# Nanobody edits against a barrier-to-autointegration factor-like protein

The target was the barrier-to-autointegration factor-like protein of Heterocephalus glaber.

Target sequence: MVTLGGPGGTKDMEPMSPGLRAFLSEPMGEKDVCWVDGVSRELAVNLVAKGFSKAYILLGQFLLMHKDEDEFQKWLIDCCGATECEARRSTTCLKEWCTCFL

Starting nanobody, numbered sequentially along the chain: QVQLQESGGGLVQAGGSLRLSCAASGTDFRILTGGWYRQAPGKEREFVAAIFEDDLTEYADSVKGRFTISRDNAKNTVYLQMNSLKPEDTAVYYCAVLALDRSTGNNKLYWGQGTQVTVSS

Predicted complex (target, then binder):
Amino acid sequence: MVTLGGPGGTKDMEPMSPGLRAFLSEPMGEKDVCWVDGVSRELAVNLVAKGFSKAYILLGQFLLMHKDEDEFQKWLIDCCGATECEARRSTTCLKEWCTCFL
Amino acid sequence: QVQLQESGGGLVQAGGSLRLSCAASGTDFRILTGGWYRQAPGKEREFVAAIFEDDLTEYADSVKGRFTISRDNAKNTVYLQMNSLKPEDTAVYYCAVLALDRSTGNNKLYWGQGTQVTVSS
């Protein structure tokens, strides 16, 4: 089943993380930035300090970078103090949101 | 649902100024983020400026210090004040608005049809 590896075990389904599933299950609206999957408490503090208190504001930054995942991830790391994992997860979260809703 | 109307473009001499307006109309919406992009002939559309909140703005390096983005939430309008215009600023300018659709509670992205800005030497 989905919880079991297939023959060979090399191409298993990766389940959507609980945080990504939650983010995609409700309208974004005016939710706080910590709602974005991959945004830890510490990253959220940094983002709020820079004015990015709401998920839609962070989405706006992603969109102005033309949805360029590399540029957005680098900005998160260099300017907002994100780890590589946080940058990758949050970028994926916003990208998937755009796919589903824009 | 939401329609955007740009205005304020035209022909201006280098060093002059123009003010673009982007009026959003429709029902049950709220502007979250506004922005301006531009496209010169034969080039890709490029970012110019965005306003996320009244005091949180972002500009392309090529326009910093010359352009100012602002918004009037009561009029659902986003503005771009363009000063010290250069021939390189010649382009079609497009408004983009991320809006909250109050009927669904979700965010939607809208684009205007564009307004021509021509800066002559």

All structures and all effects of edits described here were predicted by computation, not measured.

## 1. Position 30

The first candidate changed arginine 30 to serine in the binder's CDR1, where the arginine formed a salt bridge with target Glu30. The predicted outcome for target engagement was a large loss. No reliable pose emerged, probably because serine has neither the reach nor the charge to pair with the glutamate. The starting design remained the template.

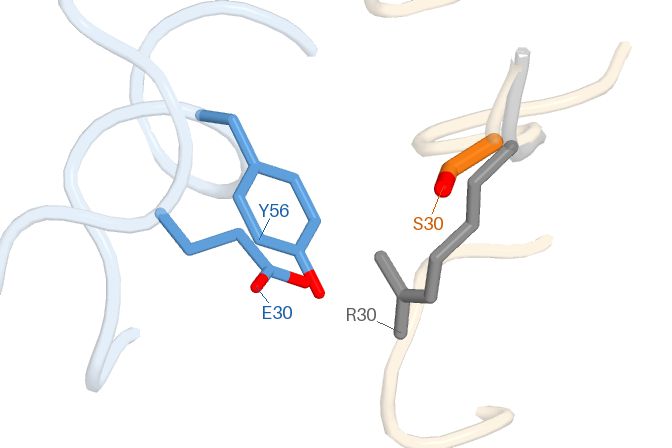
Arginine 30 to serine, overlaid on the earlier pose, with the old side chain gray, the new one orange, and target Glu30 and Tyr56 blue. These views use one predicted model apiece and draw its polar contacts as dashes; only those that persist from model to model count as bonds in the text.

## 2. Positions 98 and 104

Two CDR3 edits came together: leucine 98 to glutamate and threonine 104 to valine. Leu98 rested against target Leu59, while Thr104 only grazed target Pro27. The pair made predicted binding much weaker and was dropped. The binder's placement became uncertain. Pressing a charge against a leucine is a plausible cause, though neither edit was tested alone.

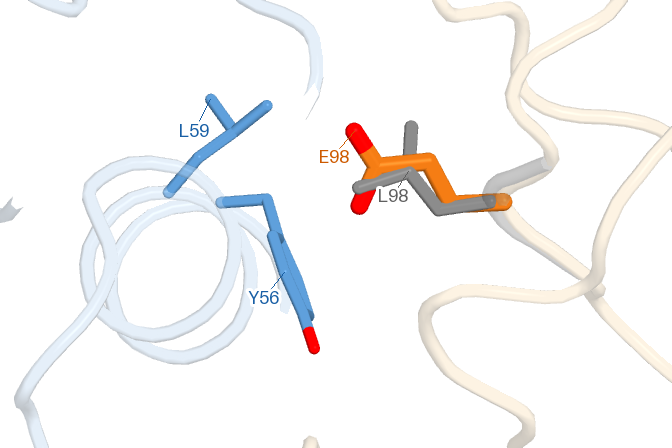
Leucine 98 to glutamate, overlaid on the earlier pose, with target Tyr56 and Leu59.

## 3. Position 30

This candidate changed arginine 30 to tyrosine, replacing the salt-bridge partner of target Glu30. It was predicted to be a far weaker binder than the template and was set aside. Again there was no dependable pose. Since a large side chain failed as a small one had, the missing positive charge seemed to matter more than size.

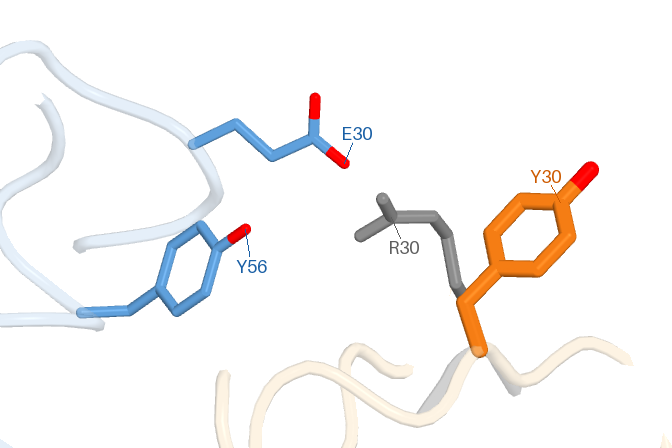
Arginine 30 to tyrosine, with target Glu30 and Tyr56.

## 4. Positions 50 and 107

The edits were alanine 50 to phenylalanine in CDR2 and asparagine 107 to tyrosine in CDR3. Ala50 brushed target Leu64. Asn107 lay against target Met28, Gly29 and Trp97 and hydrogen-bonded to the Gly29 backbone. The prediction was a large loss of affinity, so the template stood. The candidate could not be placed with confidence, and either new ring may have been too bulky.

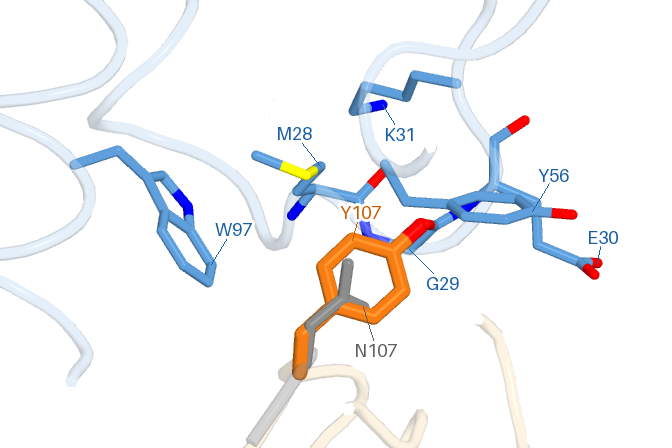
Asparagine 107 to tyrosine, overlaid on the earlier pose, with target residues including Met28, Gly29 and Trp97.

## 5. Position 104

Threonine 104 to glutamate altered a CDR3 residue that had only marginal contact with target Pro27. With this edit in place, the binder underperformed the template in the prediction and was not kept. Glu104 found no steady partner. Binder Tyr37 gained a hydrogen bond to the target Leu63 backbone and binder Ala50 settled against target Leu64, but binder Leu100 lost its packing on target Glu30. Repulsion from that glutamate may have contributed, although the contacts did not establish it.

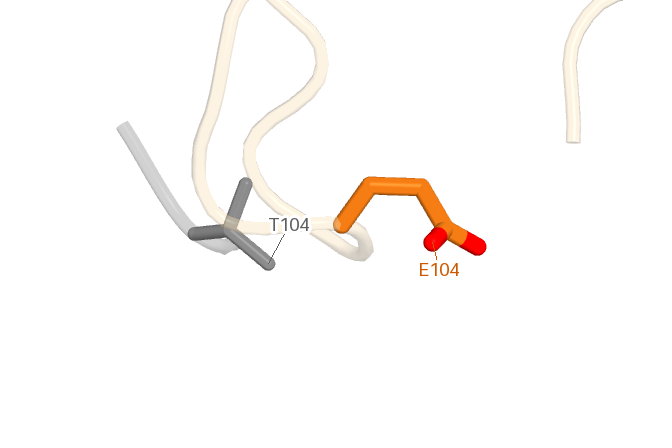
Threonine 104 to glutamate, with the old binder overlaid on the new pose and no target residue near enough to draw.

## 6. Positions 56 and 108

This candidate combined leucine 56 to tyrosine in CDR2 with lysine 108 to isoleucine in CDR3. Leu56 sat against target Gly51, and Lys108 lightly touched target Leu102. The computed outcome was a large loss of engagement, and both edits were discarded. With no trustworthy pose, the contacts could not show whether the added bulk or the lost charge was responsible.

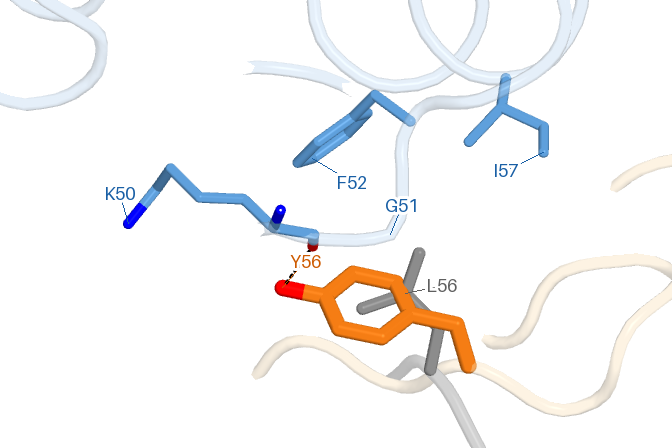
Leucine 56 to tyrosine, with target Lys50, Gly51, Phe52 and Ile57.

## 7. Positions 105 and 107

The CDR3 edits were glycine 105 to asparagine and asparagine 107 to isoleucine. Gly105 shared a backbone-to-backbone hydrogen bond with target Gly29. Asn107 also bonded to that backbone and packed against target Met28, Gly29 and Trp97. The pair made predicted binding stronger, and this candidate became the template.

Asn105 kept the backbone bond and added packing on Gly29. Ile107 gave up its hydrogen bond but stayed against Met28 and Trp97, nonpolar neighbors that probably suited it. Elsewhere on the binder, Arg30 gained a hydrogen bond to target Tyr56, Thr33 packed on target Leu64, and Tyr37 bonded to the Leu64 backbone. Binder Phe52, Glu53 and Leu56 lost their packing on target Leu64, Ile57 and Gly51, respectively. The gain could not be assigned to either edit alone.

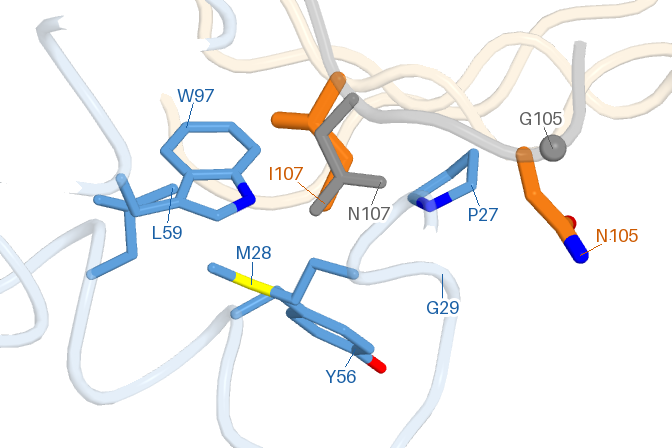
Asparagine 107 to isoleucine and glycine 105 to asparagine, with target residues including Pro27, Met28, Gly29 and Trp97.

## 8. Positions 33 and 106

The edits were threonine 33 to methionine in CDR1 and asparagine 106 to methionine in CDR3. Thr33 lay against target Leu64, while Asn106 by then only skimmed target Pro27. Carrying both, the binder was expected to be much weaker than the template, which was retained. No convincing pose formed. The longer side chain at binder position 33 may have crowded the target helix, but the two effects were not separated.

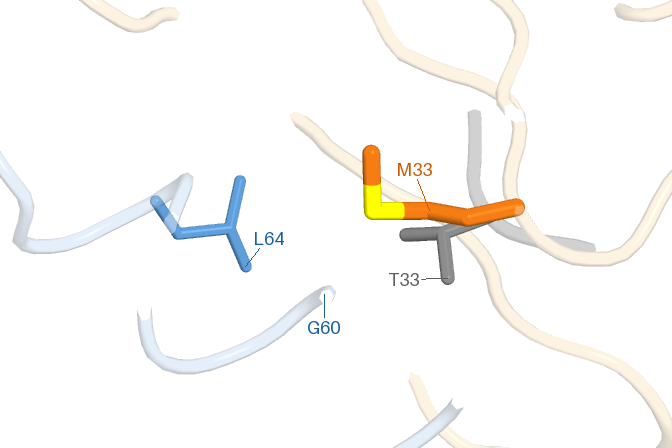
Threonine 33 to methionine, with target Gly60 and Leu64.

## 9. Position 30

Arginine 30 to serine was tried on the current template, where the arginine both paired with target Glu30 and hydrogen-bonded to target Tyr56. The predicted result was a loss of affinity, and the arginine stayed. Ser30 made no lasting contact with the target. The drop was milder than in the first candidate, perhaps because the revised CDR3 helped hold the binder in place.

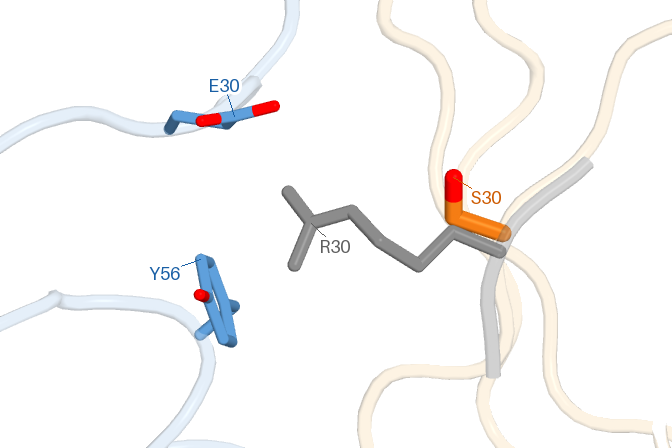
Arginine 30 to serine, with target Glu30 and Tyr56.

## 10. Positions 30 and 96

This candidate paired arginine 30 to histidine with alanine 96 to glutamate in CDR3. Arg30 engaged target Glu30 and Tyr56, and Ala96 just reached target Leu64. With these edits, the modelled binder fell far short of the template and was rejected. Its pose was unresolved. Histidine is shorter than arginine and mostly uncharged, while Glu96 would bring a charge near a leucine, so either could have hurt.

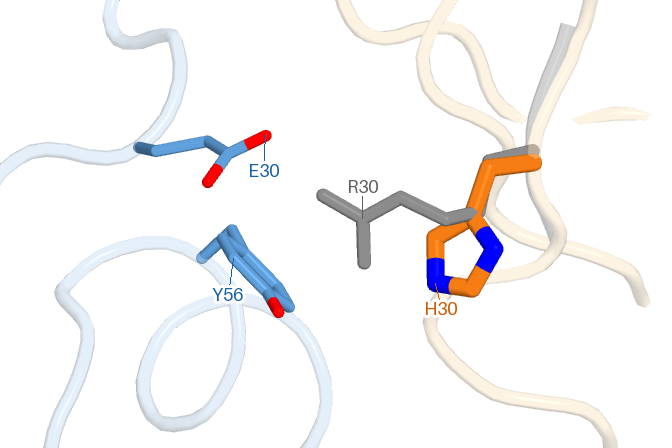
Arginine 30 to histidine, with target Glu30 and Tyr56.

## 11. Positions 30 and 56

The edits were arginine 30 to glycine and leucine 56 to isoleucine. Arg30 held its bonds to target Glu30 and Tyr56, and Leu56 now rested on target Phe52. The predicted outcome for engagement was a large loss, leaving the template unchanged. Neither new residue kept a steady contact. Losing the salt bridge probably contributed, as in earlier candidates, but the isoleucine may have added to the cost.

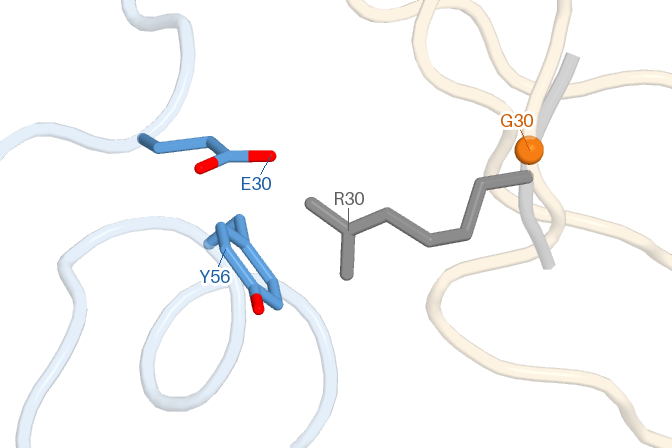
Arginine 30 to glycine, with target Glu30 and Tyr56.

## 12. Position 52

Phenylalanine 52 to leucine changed a CDR2 residue that lay across target Ile57, Gly60, Gln61 and Met65. The edit made computed binding stronger and was carried into the template.

Leu52 packed against the target's Phe52, Gly60, Gln61 and Leu64. Binder Glu53, Glu58 and Leu98 gained packing on target Ile57, Leu64 and Leu63, respectively, while binder Thr33 and Tyr37 lost their contacts with Leu64. A smaller side chain that was still nonpolar probably let CDR2 sit more snugly against the target helix.

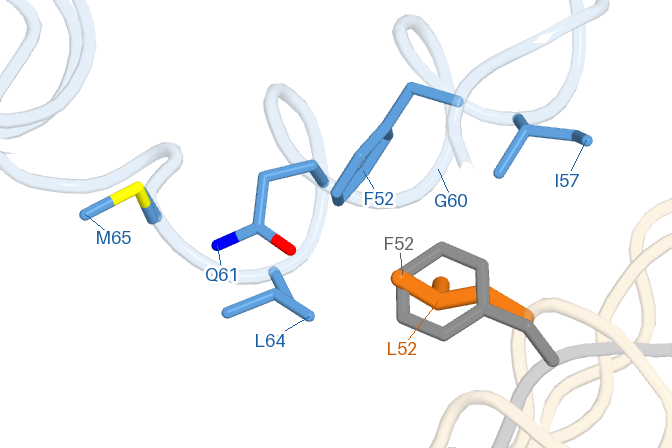
Phenylalanine 52 to leucine, with target Phe52, Ile57, Gly60, Gln61, Leu64 and Met65.

## 13. Positions 32 and 58

This candidate combined leucine 32 to isoleucine in CDR1 with glutamate 58 to leucine in CDR2. Leu32 packed on target Tyr56, and Glu58 on target Leu64. It was predicted to bind far more weakly than the template and went no further. Ile32 still met Tyr56 and binder Ala50 gained packing on Leu64, but Leu58 only grazed target Gln61 and Leu64. Binder position 58 may need a longer or polar side chain, although the isoleucine could also have been at fault.

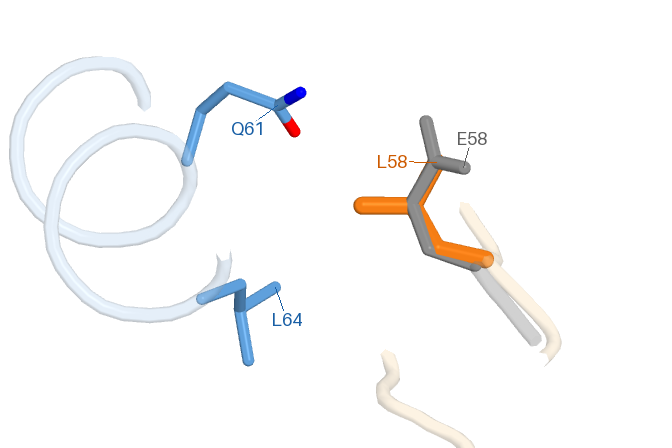
Glutamate 58 to leucine, with target Gln61 and Leu64.

## 14. Positions 52 and 56

The CDR2 edits were leucine 52 to isoleucine and leucine 56 to glutamate. Both leucines touched target Phe52, and Leu52 also covered target Gly60, Gln61 and Leu64. The forecast was a large loss of affinity, so both leucines stayed. Ile52 made only glancing contact with target Ile57, Gln61 and Leu64. Glu56 remained against target Phe52, and binder Ala50 gained packing on Leu64. Isoleucine's branch near the backbone may have spoiled the fit, and a carboxylate is generally a poor partner for an aromatic face.

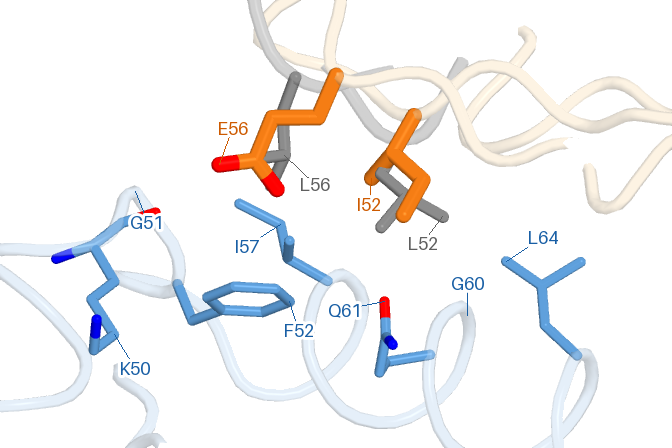
Leucine 52 to isoleucine and leucine 56 to glutamate, with target residues including Phe52, Ile57, Gln61 and Leu64.

## 15. Positions 28 and 58

The edits were aspartate 28 to asparagine in CDR1 and glutamate 58 to glutamine. Asp28 had no regular partner on the target, while Glu58 lay against target Leu64. With both in place, the binder roughly matched the template in the prediction and was not adopted. Asn28 likewise had no steady contact. Gln58 kept the Leu64 packing and added a hydrogen bond to target Gln61, and binder Thr33 came against target Tyr56. These extra contacts brought no clear benefit.

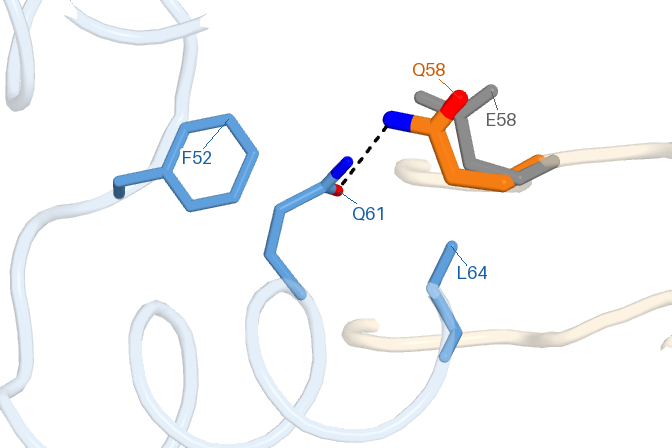
Glutamate 58 to glutamine, with target Phe52, Gln61 and Leu64.

## 16. Positions 53 and 58

This candidate joined glutamate 53 to aspartate with glutamate 58 to glutamine, both in CDR2. Glu53 hydrogen-bonded to target Tyr56 and packed on it and on target Ile57, while Glu58 rested on target Leu64. The predicted outcome for engagement was an improvement, and the candidate became the template.

Asp53 kept only the Ile57 contact. Gln58 again bonded to target Gln61 while packing on Leu64, and binder Thr33 again met Tyr56. Comparison with the previous candidate pointed toward the shorter acid as a contributor, but it was never tested alone, and its reduced contacts did not explain the gain.

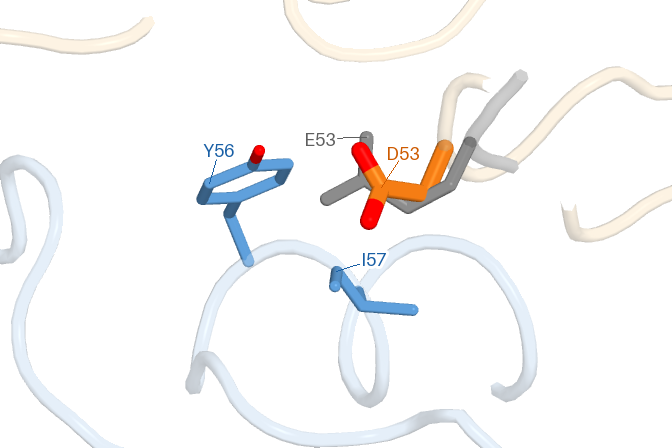
Glutamate 53 to aspartate, with target Tyr56 and Ile57.

## 17. Position 108

Lysine 108 to asparagine replaced a CDR3 residue that hydrogen-bonded to the backbone of target Phe101. The edit left predicted binding about the same, and the template kept its lysine. Asn108 lost the bond and only brushed target Leu102, suggesting that this contact near the target's C-terminus contributed little.

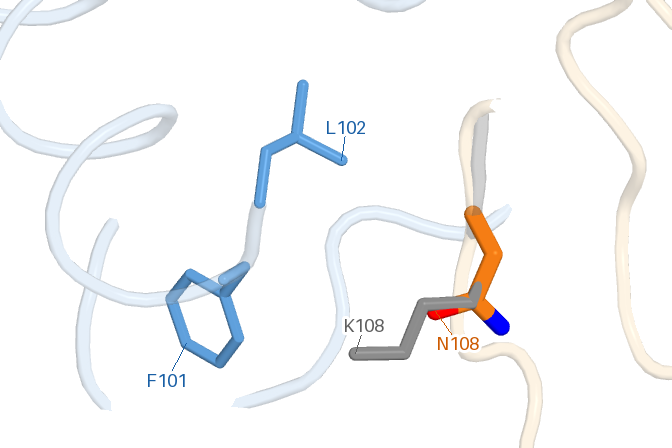
Lysine 108 to asparagine, with target Phe101 and Leu102.

## 18. Positions 32 and 109

The edits were leucine 32 to lysine in CDR1 and leucine 109 to isoleucine in CDR3. Leu32 lay against target Tyr56, and Leu109 had slight contact with target Leu102. Carrying both, the binder was predicted to be far weaker than the template, and neither was kept. No credible pose was found. Putting a charge into the nonpolar contact with Tyr56 seemed the likelier cause, though it was not isolated.

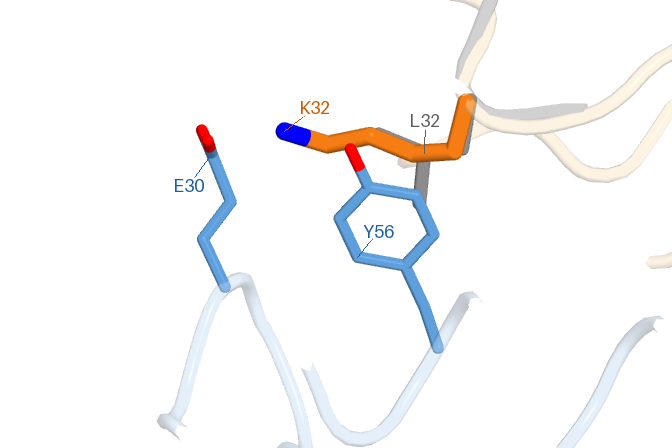
Leucine 32 to lysine, overlaid on the earlier pose, with target Glu30 and Tyr56.

## The best design

Candidate 16 was the best overall, with a confidently modelled interface and much stronger predicted binding than the starting design. Its new residues were Leu52, Asp53, Gln58, Asn105 and Ile107.

Final sequence: QVQLQESGGGLVQAGGSLRLSCAASGTDFRILTGGWYRQAPGKEREFVAAILDDDLTQYADSVKGRFTISRDNAKNTVYLQMNSLKPEDTAVYYCAVLALDRSTNNIKLYWGQGTQVTVSS

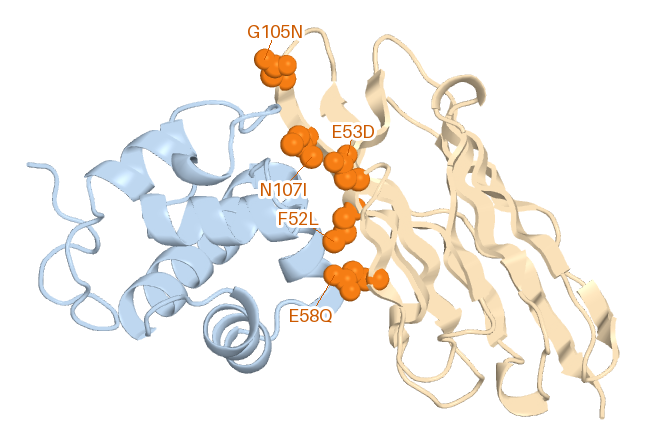
The final complex, with the target pale blue, the binder pale orange, and side chains that differ from the start as orange spheres.

## What the predictions favored against this target

The predictions favored arginine at binder position 30, paired with target Glu30. Every candidate that replaced it lost ground, including those with no other edit.

Along the target helix from Tyr56 to Leu64, they favored mostly nonpolar side chains of moderate size. The clearest case was binder position 52, where leucine beat phenylalanine. Binder Leu32 and Thr33 covered target Tyr56, Leu98 met target Leu59 and Leu63, and framework Phe47 met target Leu64. Beside the helix, binder Leu56 lay on target Gly51 and Phe52. Two polar residues were favored as a pair: binder Asp53 by target Ile57, and binder Gln58 bonded to target Gln61.

At the target loop from Met28 to Glu30, the favored combination was binder Asn105, backbone-bonded to target Gly29, and binder Ile107 against target Met28 and Trp97, with binder Leu100 packed alongside. Binder positions 28 and 108 appeared tolerant of asparagine.

The predictions argued against glutamate at binder position 104. More tentatively, because these edits came in pairs, they disfavored charges at binder positions 32, 56, 96 and 98, aromatic rings at 50, 56 and 107, and methionine at 33 and 106. Every candidate that swapped a leucine for isoleucine also fared poorly, which suggested that shape mattered here as well as hydrophobicity.